The target is a surface-adhesin protein E-like domain-containing protein from Betaproteobacteria.

Target sequence: MAKMRIQIFFLILFYTLPSFGREENLDKVKVADGKDYVMYYFKSSIKDLPPDWKKVWVLKNFKPGKADISPKVKSNRTNIVFDCVHKTYYTLSSINYTEYDALSKPALQTASGFNPKEGNIDPNSDLMMTFNQVCK

The site centers on an exposed strand, target residues A107 to G113, with K105 and P106 at one end, F114 to K117 at the other, and a loop from D68 to K72 alongside. The binder is an 89-residue minibinder that lays its third strand against the target's strand, with a helix on either side.

Starting binder sequence: DLLDNIVKIKRVKDKKGDDVLVIVLKVDGDDDDDFNELKKEAFAFAEKLKAKQVIIIAYNGDSDDEDAEENAKQALSLAKRLVKELAKR

Backbone model:
């Protein structure tokens, strides 16, 4: 009981910090406009992770009927980590929304932990276009 | 409490024999803090179960949200699909 109260106190302290938690919705940069979606990244969301990694939020606005999980899903945000040296990536989380530009409450979120699976970036992909802008 | 929010939990061995834990969570709220708090608790729970990888699927199941039933259906469908795909790898 005493350990639980101490842990809760520390968590509450971290939650009292002020937040500008809307910047990724205001400064999107278009990377691609394809048949299934329009893709952006949020320039102000880019965080450097030493030594050579970068974290970024990516937005997809789906063309009508192109979100594979549900016709009600209109947009998705994905938190991606790029390894700028080895040209690989992994996904920290993915969030589906029922409005364009992530302007709704979250509907569904996935997250991976412990040993996230790194992937190679397809040279001809929208993800490679994002990598080239983020890692430069 | 985390146990009240777990809708489904599956321990799956992938083709390499590594344990992957798939956890479906119902979030009884609609803000990012509710999602993040339950996600942290689910990761801590998964660590005690010593799985090699964990995949969290959390959905907005707030009874006041008109989409709550659809969100649950999507989350369970995604979990079923992920379990099948993991077994192929």
């Amino acid at each position: 009981m005493a350990k639980m109260r101490i842990q809760i106190f520390f968590l509450i302290l971290f939650y009292t910090l002020p937040s500008f938690g809307r910047e990724e919705n205001l400064d999107k940069v278009k990377v691609a406009d394809g048949k299934d979606y329009v893709m952006y990244y949020f320039k102000s969301s880019i965080k450097d992770l030493p030594p050579d990694w970068k974290k970024v939020w990516v937005l997809k606005n789906f063309k009508p009927g192109k979100a594979d999980i549900s016709p009600k899903v209109k947009s998705n945000r994905t938190n991606i980590v790029f390894d700028c040296v080895h040209k690989t990536y992994y996904t920290l989380s993915s969030i589906n929304y029922t409005e364009y530009d992530a302007l709704s409450k979250p509907a569904l979120q996935t997250a991976s932990g412990f040993n996230p699976k790194e992937g190679n970036i397809d040279p001809n992909s929208d993800l490679m276009m994002t990598f080239n802008q983020v890692c430069k | 409490d985390l146990l009240d929010n777990i809708v489904k939990i599956k321990r799956v061995k992938d083709k390499k024999g590594d344990d992957v834990l798939v956890i479906v969570l119902k979030v009884d709220g609609d803000d990012d803090d509710d999602f993040n708090e339950l996600k942290k608790e689910a990761f801590a729970f998964a660590e005690k179960l010593k799985a090699k990888q964990v995949i969290i699927i959390a959905y907005n199941g707030d009874s006041d949200d008109e989409d709550a039933e659809e969100n649950a259906k999507q989350a369970l469908s995604l979990a079923k699909r992920l379990v099948k795909e993991l077994a192929k790898r």

All structures and outcomes here are computed predictions, untested by experiment. Each variant makes one or two swaps in the template, the best binder so far, and is compared with it.

## Variant 1: N36H and R81Y

Together, N36H and R81Y are predicted to be strongly harmful. In the template, N36 on helix 1 grazes target Q109, and R81 on helix 2 forms a salt bridge with target D68. Tyrosine cannot supply that charge, but the variant has no reliable modelled pose, and either swap could be responsible.

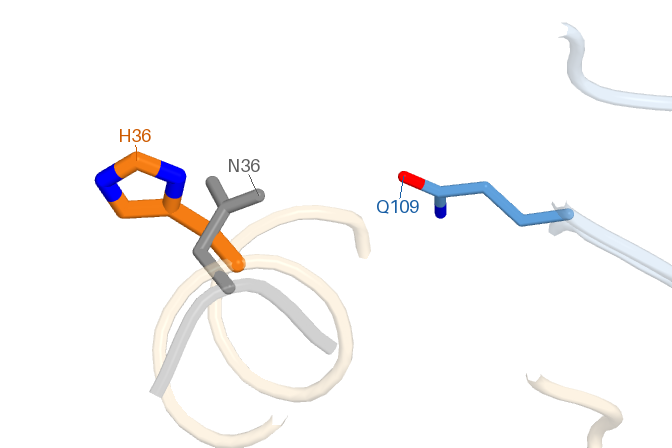
N36H beside target Q109, with the old side chain gray, the new one orange and target residues blue, as in all the close-ups. Only one of the repeated predictions is pictured each time, with dashes for its possible hydrogen bonds; a bond that most other predictions lack is treated as absent in the text.

## Variant 2: A46I

A46I is predicted to be severely deleterious. The binder's small A46, on helix 1, rests against target F114, and with isoleucine there the binder cannot be placed with confidence. A plausible inference is that the space beside the ring fits a methyl group but not a branched side chain.

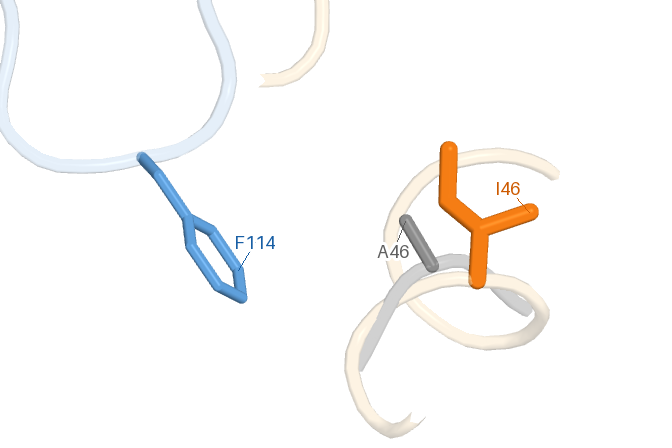
A46I and target F114.

## Variant 3: F35E and K40A

The pairing of F35E with K40A is predicted to be very damaging, leaving no dependable pose. Both sit on helix 1, where binder F35 lies against target P106 and Q109, while K40 makes no lasting contact. Trading an aromatic surface for a charge is the likelier cause, though this pair cannot establish that.

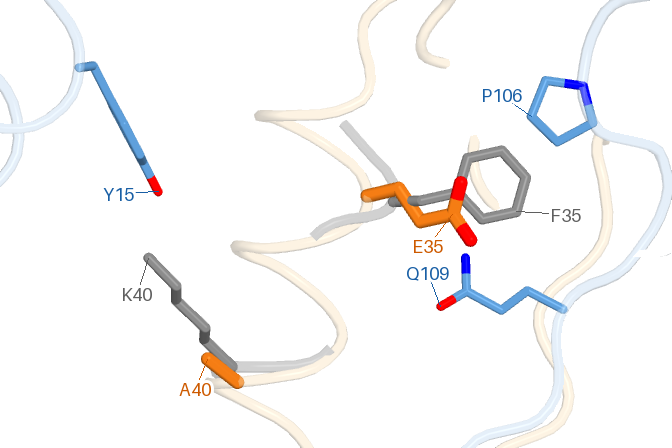
F35E and K40A laid onto the template's pose, with target Y15, P106 and Q109.

## Variant 4: I56P

I56P is predicted to be highly harmful, and the docking becomes uncertain. Binder I56, in strand 3, pairs its backbone with target A111. Proline has no amide hydrogen to donate and fits poorly within a sheet, so it probably disrupts the strand pairing.

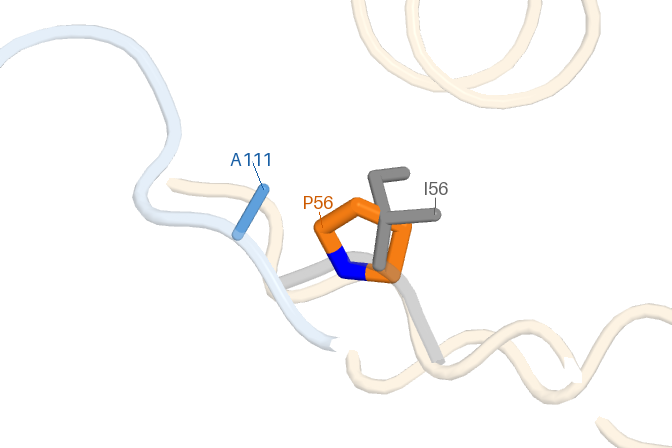
I56P and target A111.

## Variant 5: I56M and A75E

Combining I56M with A75E is predicted to be strongly deleterious. No convincing pose remains. Methionine can in principle keep the backbone bond to target A111. Binder A75, on helix 2, only brushes target L108, and a glutamate there may force a charge into tight, nonpolar surroundings. The two effects cannot be separated.

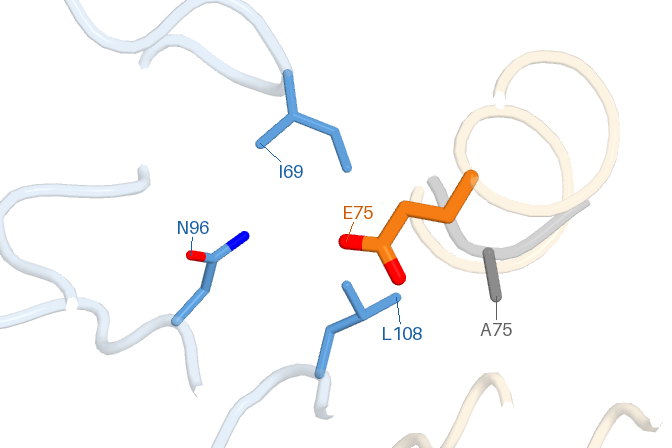
A75E laid onto the template's pose, with target I69, N96 and L108.

## Variant 6: A58Q and A75V

A58Q with A75V is predicted to be severely damaging. In the template, A58 in strand 3 pairs its backbone with target Q109, and A75 sits just within reach of target L108. Both swaps add bulk where there was only a methyl group, but without a trustworthy pose neither can be singled out.

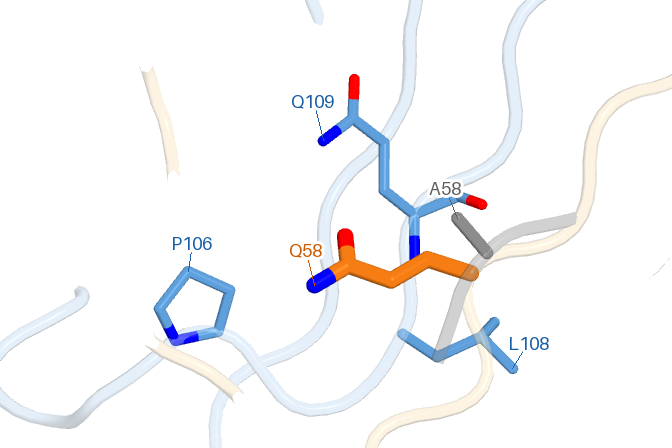
A58Q laid onto the template's pose, with target P106, L108 and Q109.

## Variant 7: I57L

I57L is predicted to be neutral. Either side chain at this strand 3 position lies against target T110, suggesting that the contact needs nonpolar bulk more than an exact shape. Binder E70 also gains a hydrogen bond to target S70, with no net benefit. The template keeps I57.

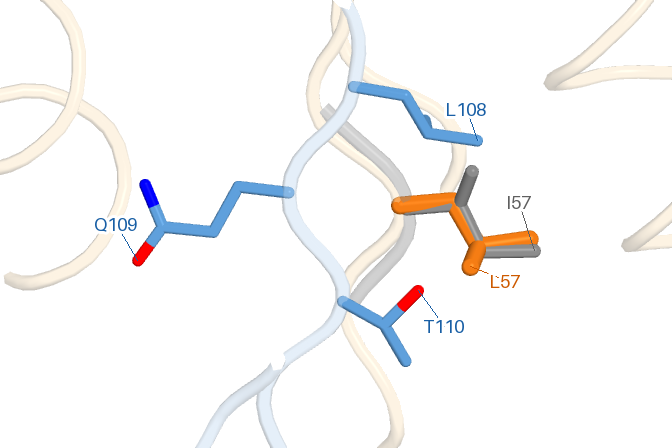
I57L with target L108, Q109 and T110.

## Variant 8: A58L

A58L is predicted to be highly advantageous. Leucine preserves alanine's backbone bond to target Q109 and also packs against that residue, while binder N60 settles against target A107. The longer side chain seems to fill unused space over the paired strands; even a polar residue such as glutamine offers carbon atoms to lean on. This variant becomes the template.

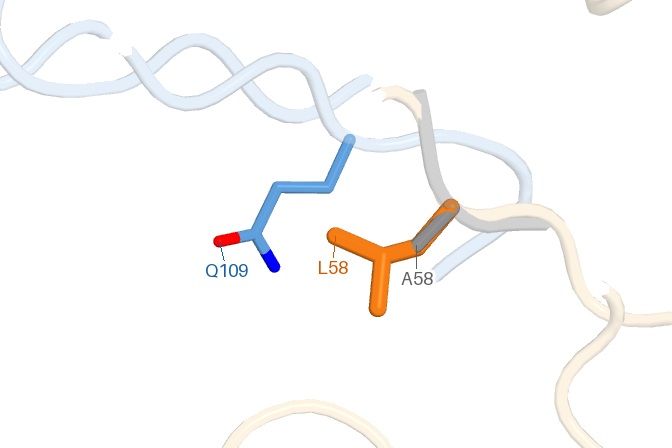
A58L and target Q109.

## Variant 9: V54Q and Q74F

V54Q and Q74F together are predicted to be very harmful. In strand 3, glutamine keeps V54's backbone bond to target G113 but loses its packing on G113 and F114. On helix 2, phenylalanine still touches target S70 but gives up Q74's hydrogen bond to it and the contact with target I69.

Binder A46 also loses target F114, and binder K52 loses its backbone hydrogen bond to target N115. That end of the interface appears to loosen, though both swaps may contribute to the outcome.

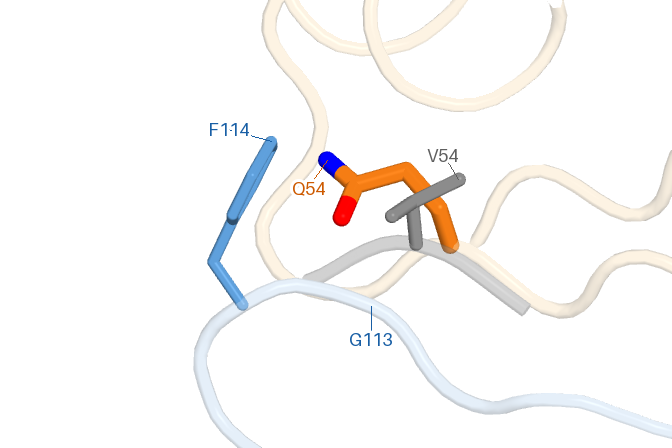
V54Q with target G113 and F114.

## Variant 10: A51I

A51I is predicted to be strongly damaging. Binder A51, in the loop before strand 3, just skims target F114, and isoleucine makes no stable contact. Binder A46 and V54 both lose F114, and the bond from K52 to target N115 disappears. The added bulk probably disturbs the arrangement that holds the ring, so even a marginal residue can matter through its neighbors.

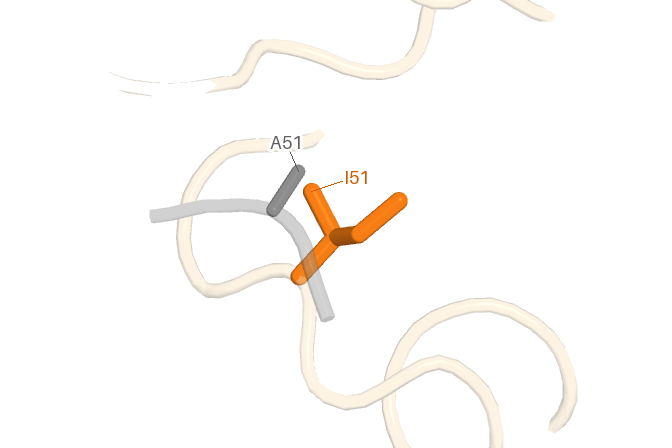
A51I, with no target residue near enough to be drawn.

## Variant 11: N71D

The swap N71D is predicted to be markedly deleterious, by a wide margin. Binder N71, on helix 2, rests on target A107. Aspartate instead forms a salt bridge with target K72, and binder N60 also loses its packing on A107. An exposed ion pair apparently does not repay the loss of close contact along the strand.

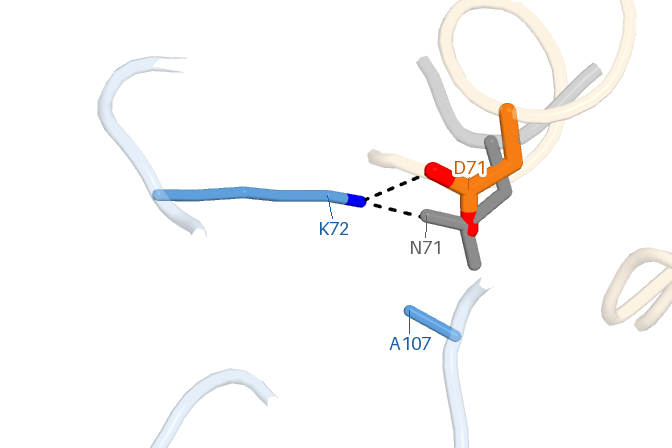
N71D with target K72 and A107.

## Variant 12: D31W and L58H

D31W plus L58H is predicted to be severely harmful, with no credible pose. Binder D31 lies in a loop and has no regular target partner, whereas L58 packs against target Q109. A rigid, polar histidine may fit poorly there, but the large tryptophan could also be at fault.

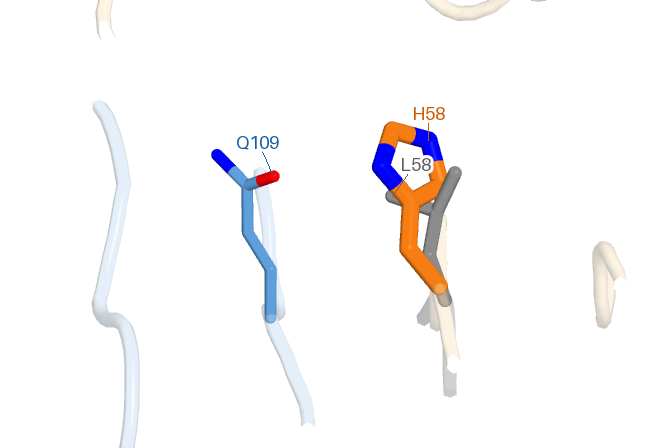
L58H and target Q109.

## Variant 13: L58V

L58V is predicted to be very damaging. Valine retains the backbone bond to target Q109 but no longer packs against it, and binder K39 loses its hydrogen bond to the same residue. New contacts, from binder D32 to target R77 and from binder F35 to target A107 and L108, do not compensate. Valine, like alanine, seems to lack leucine's reach.

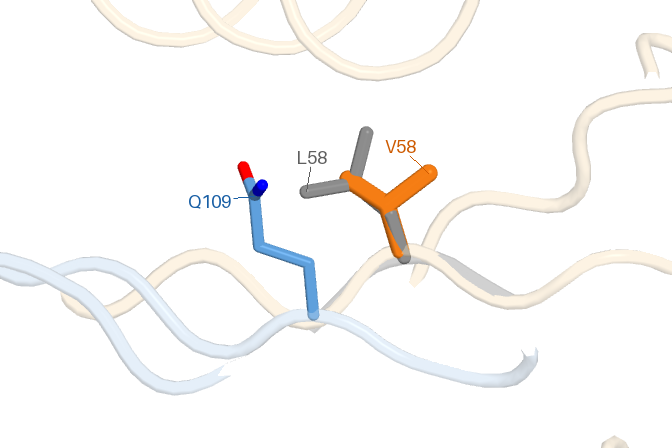
L58V and target Q109.

## Variant 14: N60Y

N60Y is predicted to be deleterious. At this end of strand 3, tyrosine keeps asparagine's backbone bond and packing with target A107, and adds a hydrogen bond and packing with target K105. However, binder D30 loses its salt bridge to K105, so the new contacts may simply displace a better one.

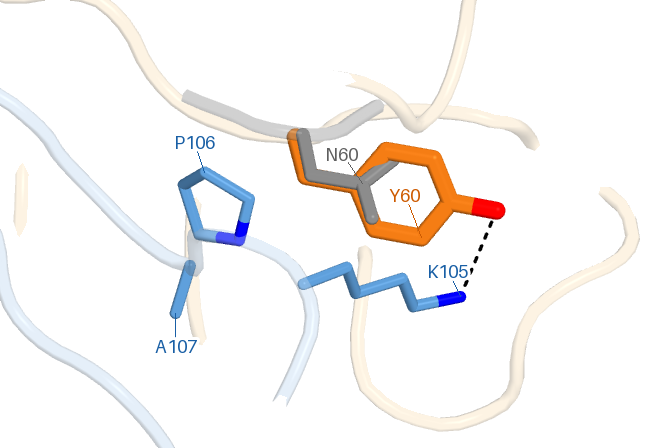
N60Y with target K105, P106 and A107.

## Variant 15: F35K

On its own, F35K is predicted to be highly damaging. Lysine replaces the ring that covers target P106 and Q109, and the binder no longer finds a well-defined pose. Both charges have now fared badly here, although glutamate came with a second swap, which suggests a need for a broad nonpolar surface.

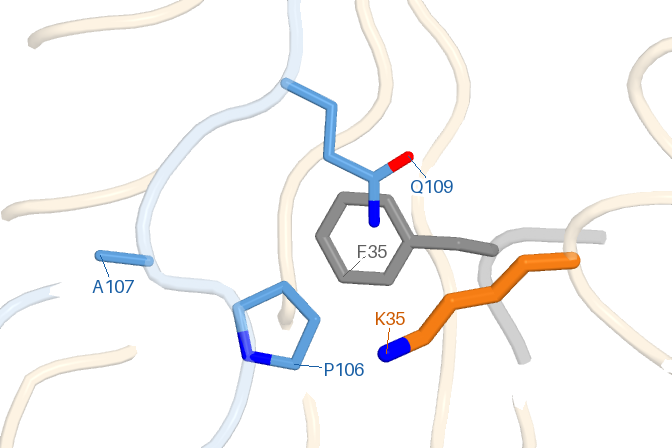
F35K with target P106, A107 and Q109.

## Variant 16: Y59V

Y59V is predicted to be strongly harmful and leaves the pose unresolved. Binder Y59, in strand 3, only lightly touches target A107 and L108, so direct contacts do not explain the result. The tyrosine may support the binder's own fold.

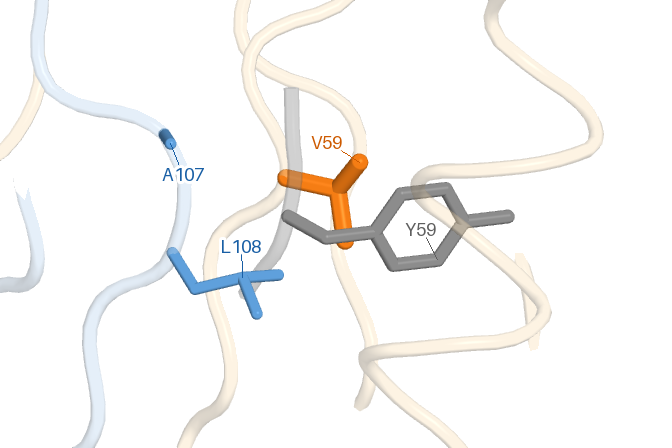
Y59V with target A107 and L108.

## Variant 17: D32E and L78I

D32E together with L78I is predicted to be beneficial. On helix 1, D32 merely grazes target P106, while the longer glutamate packs against it and forms a salt bridge with target R77. On helix 2, L78 makes glancing contact with target L108 and T110, while isoleucine nestles against target I69 and L108. Binder F35 gains L108 too.

Both swaps keep their chemistry and adjust their shape, and either may account for the gain. Both enter the template.

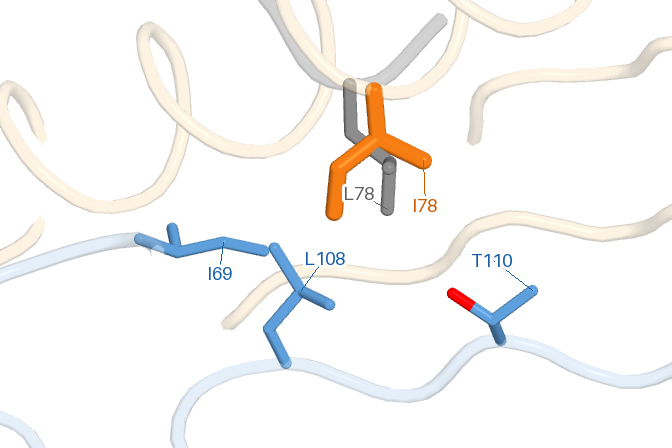
L78I with target I69, L108 and T110.

## Variant 18: Q53N and I56A

Q53N with I56A is predicted to be tolerated, with little overall change. Binder Q53, in strand 3, skims target G113 to K117; asparagine packs on target N115 and hydrogen-bonds to its backbone. Alanine keeps I56's backbone bond to target A111, as proline presumably could not, but binder K39 loses its bond to target Q109. Gains and losses may cancel, and neither swap is kept.

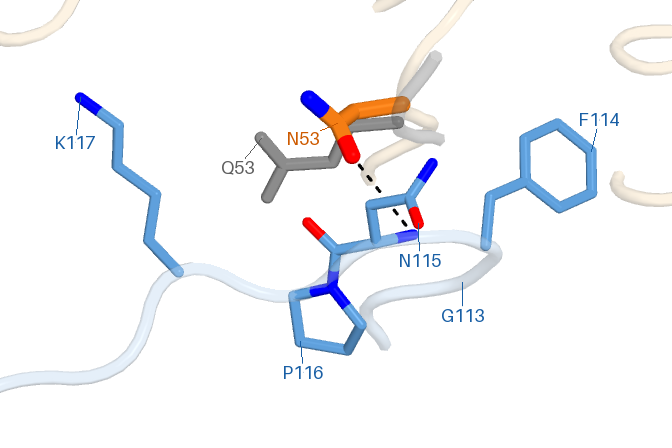
Q53N with target G113, F114, N115, P116 and K117.

## Variant 19: E47K and I55E

The combination of E47K and I55E is predicted to be helpful. On helix 1, position 47 only brushes target F114 with either charge. In strand 3, I55 has faint contact with target T110 to S112, whereas glutamate packs on S112 and hydrogen-bonds to it, a natural match for a hydroxyl group.

Binder Q53 and I57 gain packing on target N115 and T110 respectively, while binder F43 loses target A111. The contacts point toward I55E, but it is never tried alone. Both swaps are carried forward.

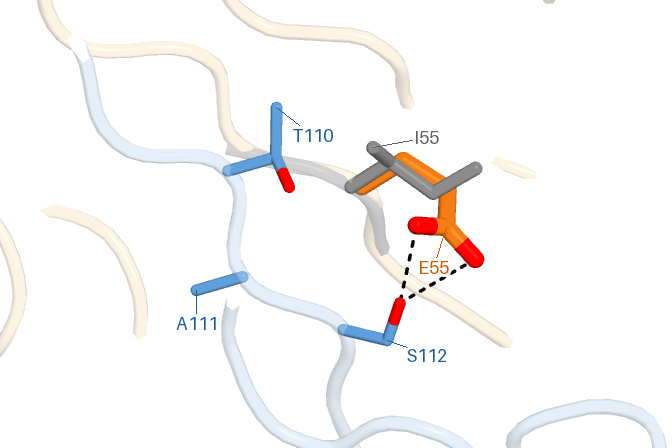
I55E with target T110, A111 and S112.

## The final design

Variant 19 is the best design overall, carrying D32E, E47K, I55E, A58L and L78I. It is predicted to be far better than the start, and its interface is modelled with confidence.

Final binder sequence: DLLDNIVKIKRVKDKKGDDVLVIVLKVDGDDEDDFNELKKEAFAFAKKLKAKQVEIILYNGDSDDEDAEENAKQALSIAKRLVKELAKR

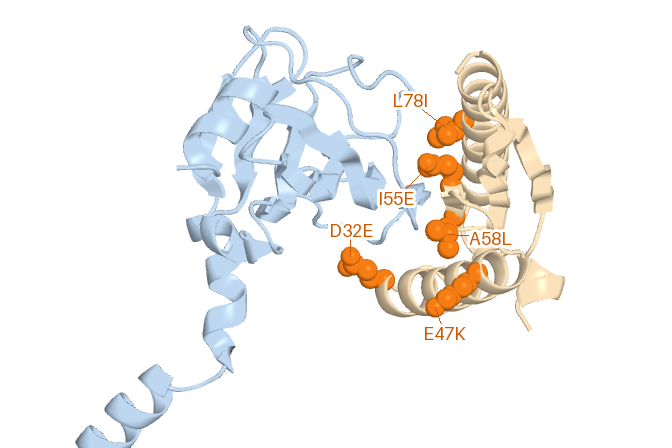
The final complex, with the target pale blue, the binder pale orange and the side chains that differ from the start as orange spheres.

The predictions favor a binder built around strand pairing, with its positions 54, 56, 58 and 60 bonding to the backbone of target G113, A111, Q109 and A107. Along that strand, they favor leucine at 58 against target Q109, isoleucine or leucine at 57 against target T110, and probably glutamate at 55 for target S112.

Around the strand, the binder does best with F35 over target P106, L108 and Q109, small A46 and A51 with V54 around target F114, and uncharged N71 on target A107. Binder I78 and Q74 meet target I69, and at the rim, binder D30 and E32 pair with target K105 and R77.

The predictions argue against proline in the pairing strand, a charge at binder position 35, added bulk at 46 or 51, shorter side chains at 58 or 59, and new polar contacts that cost existing packing or a salt bridge.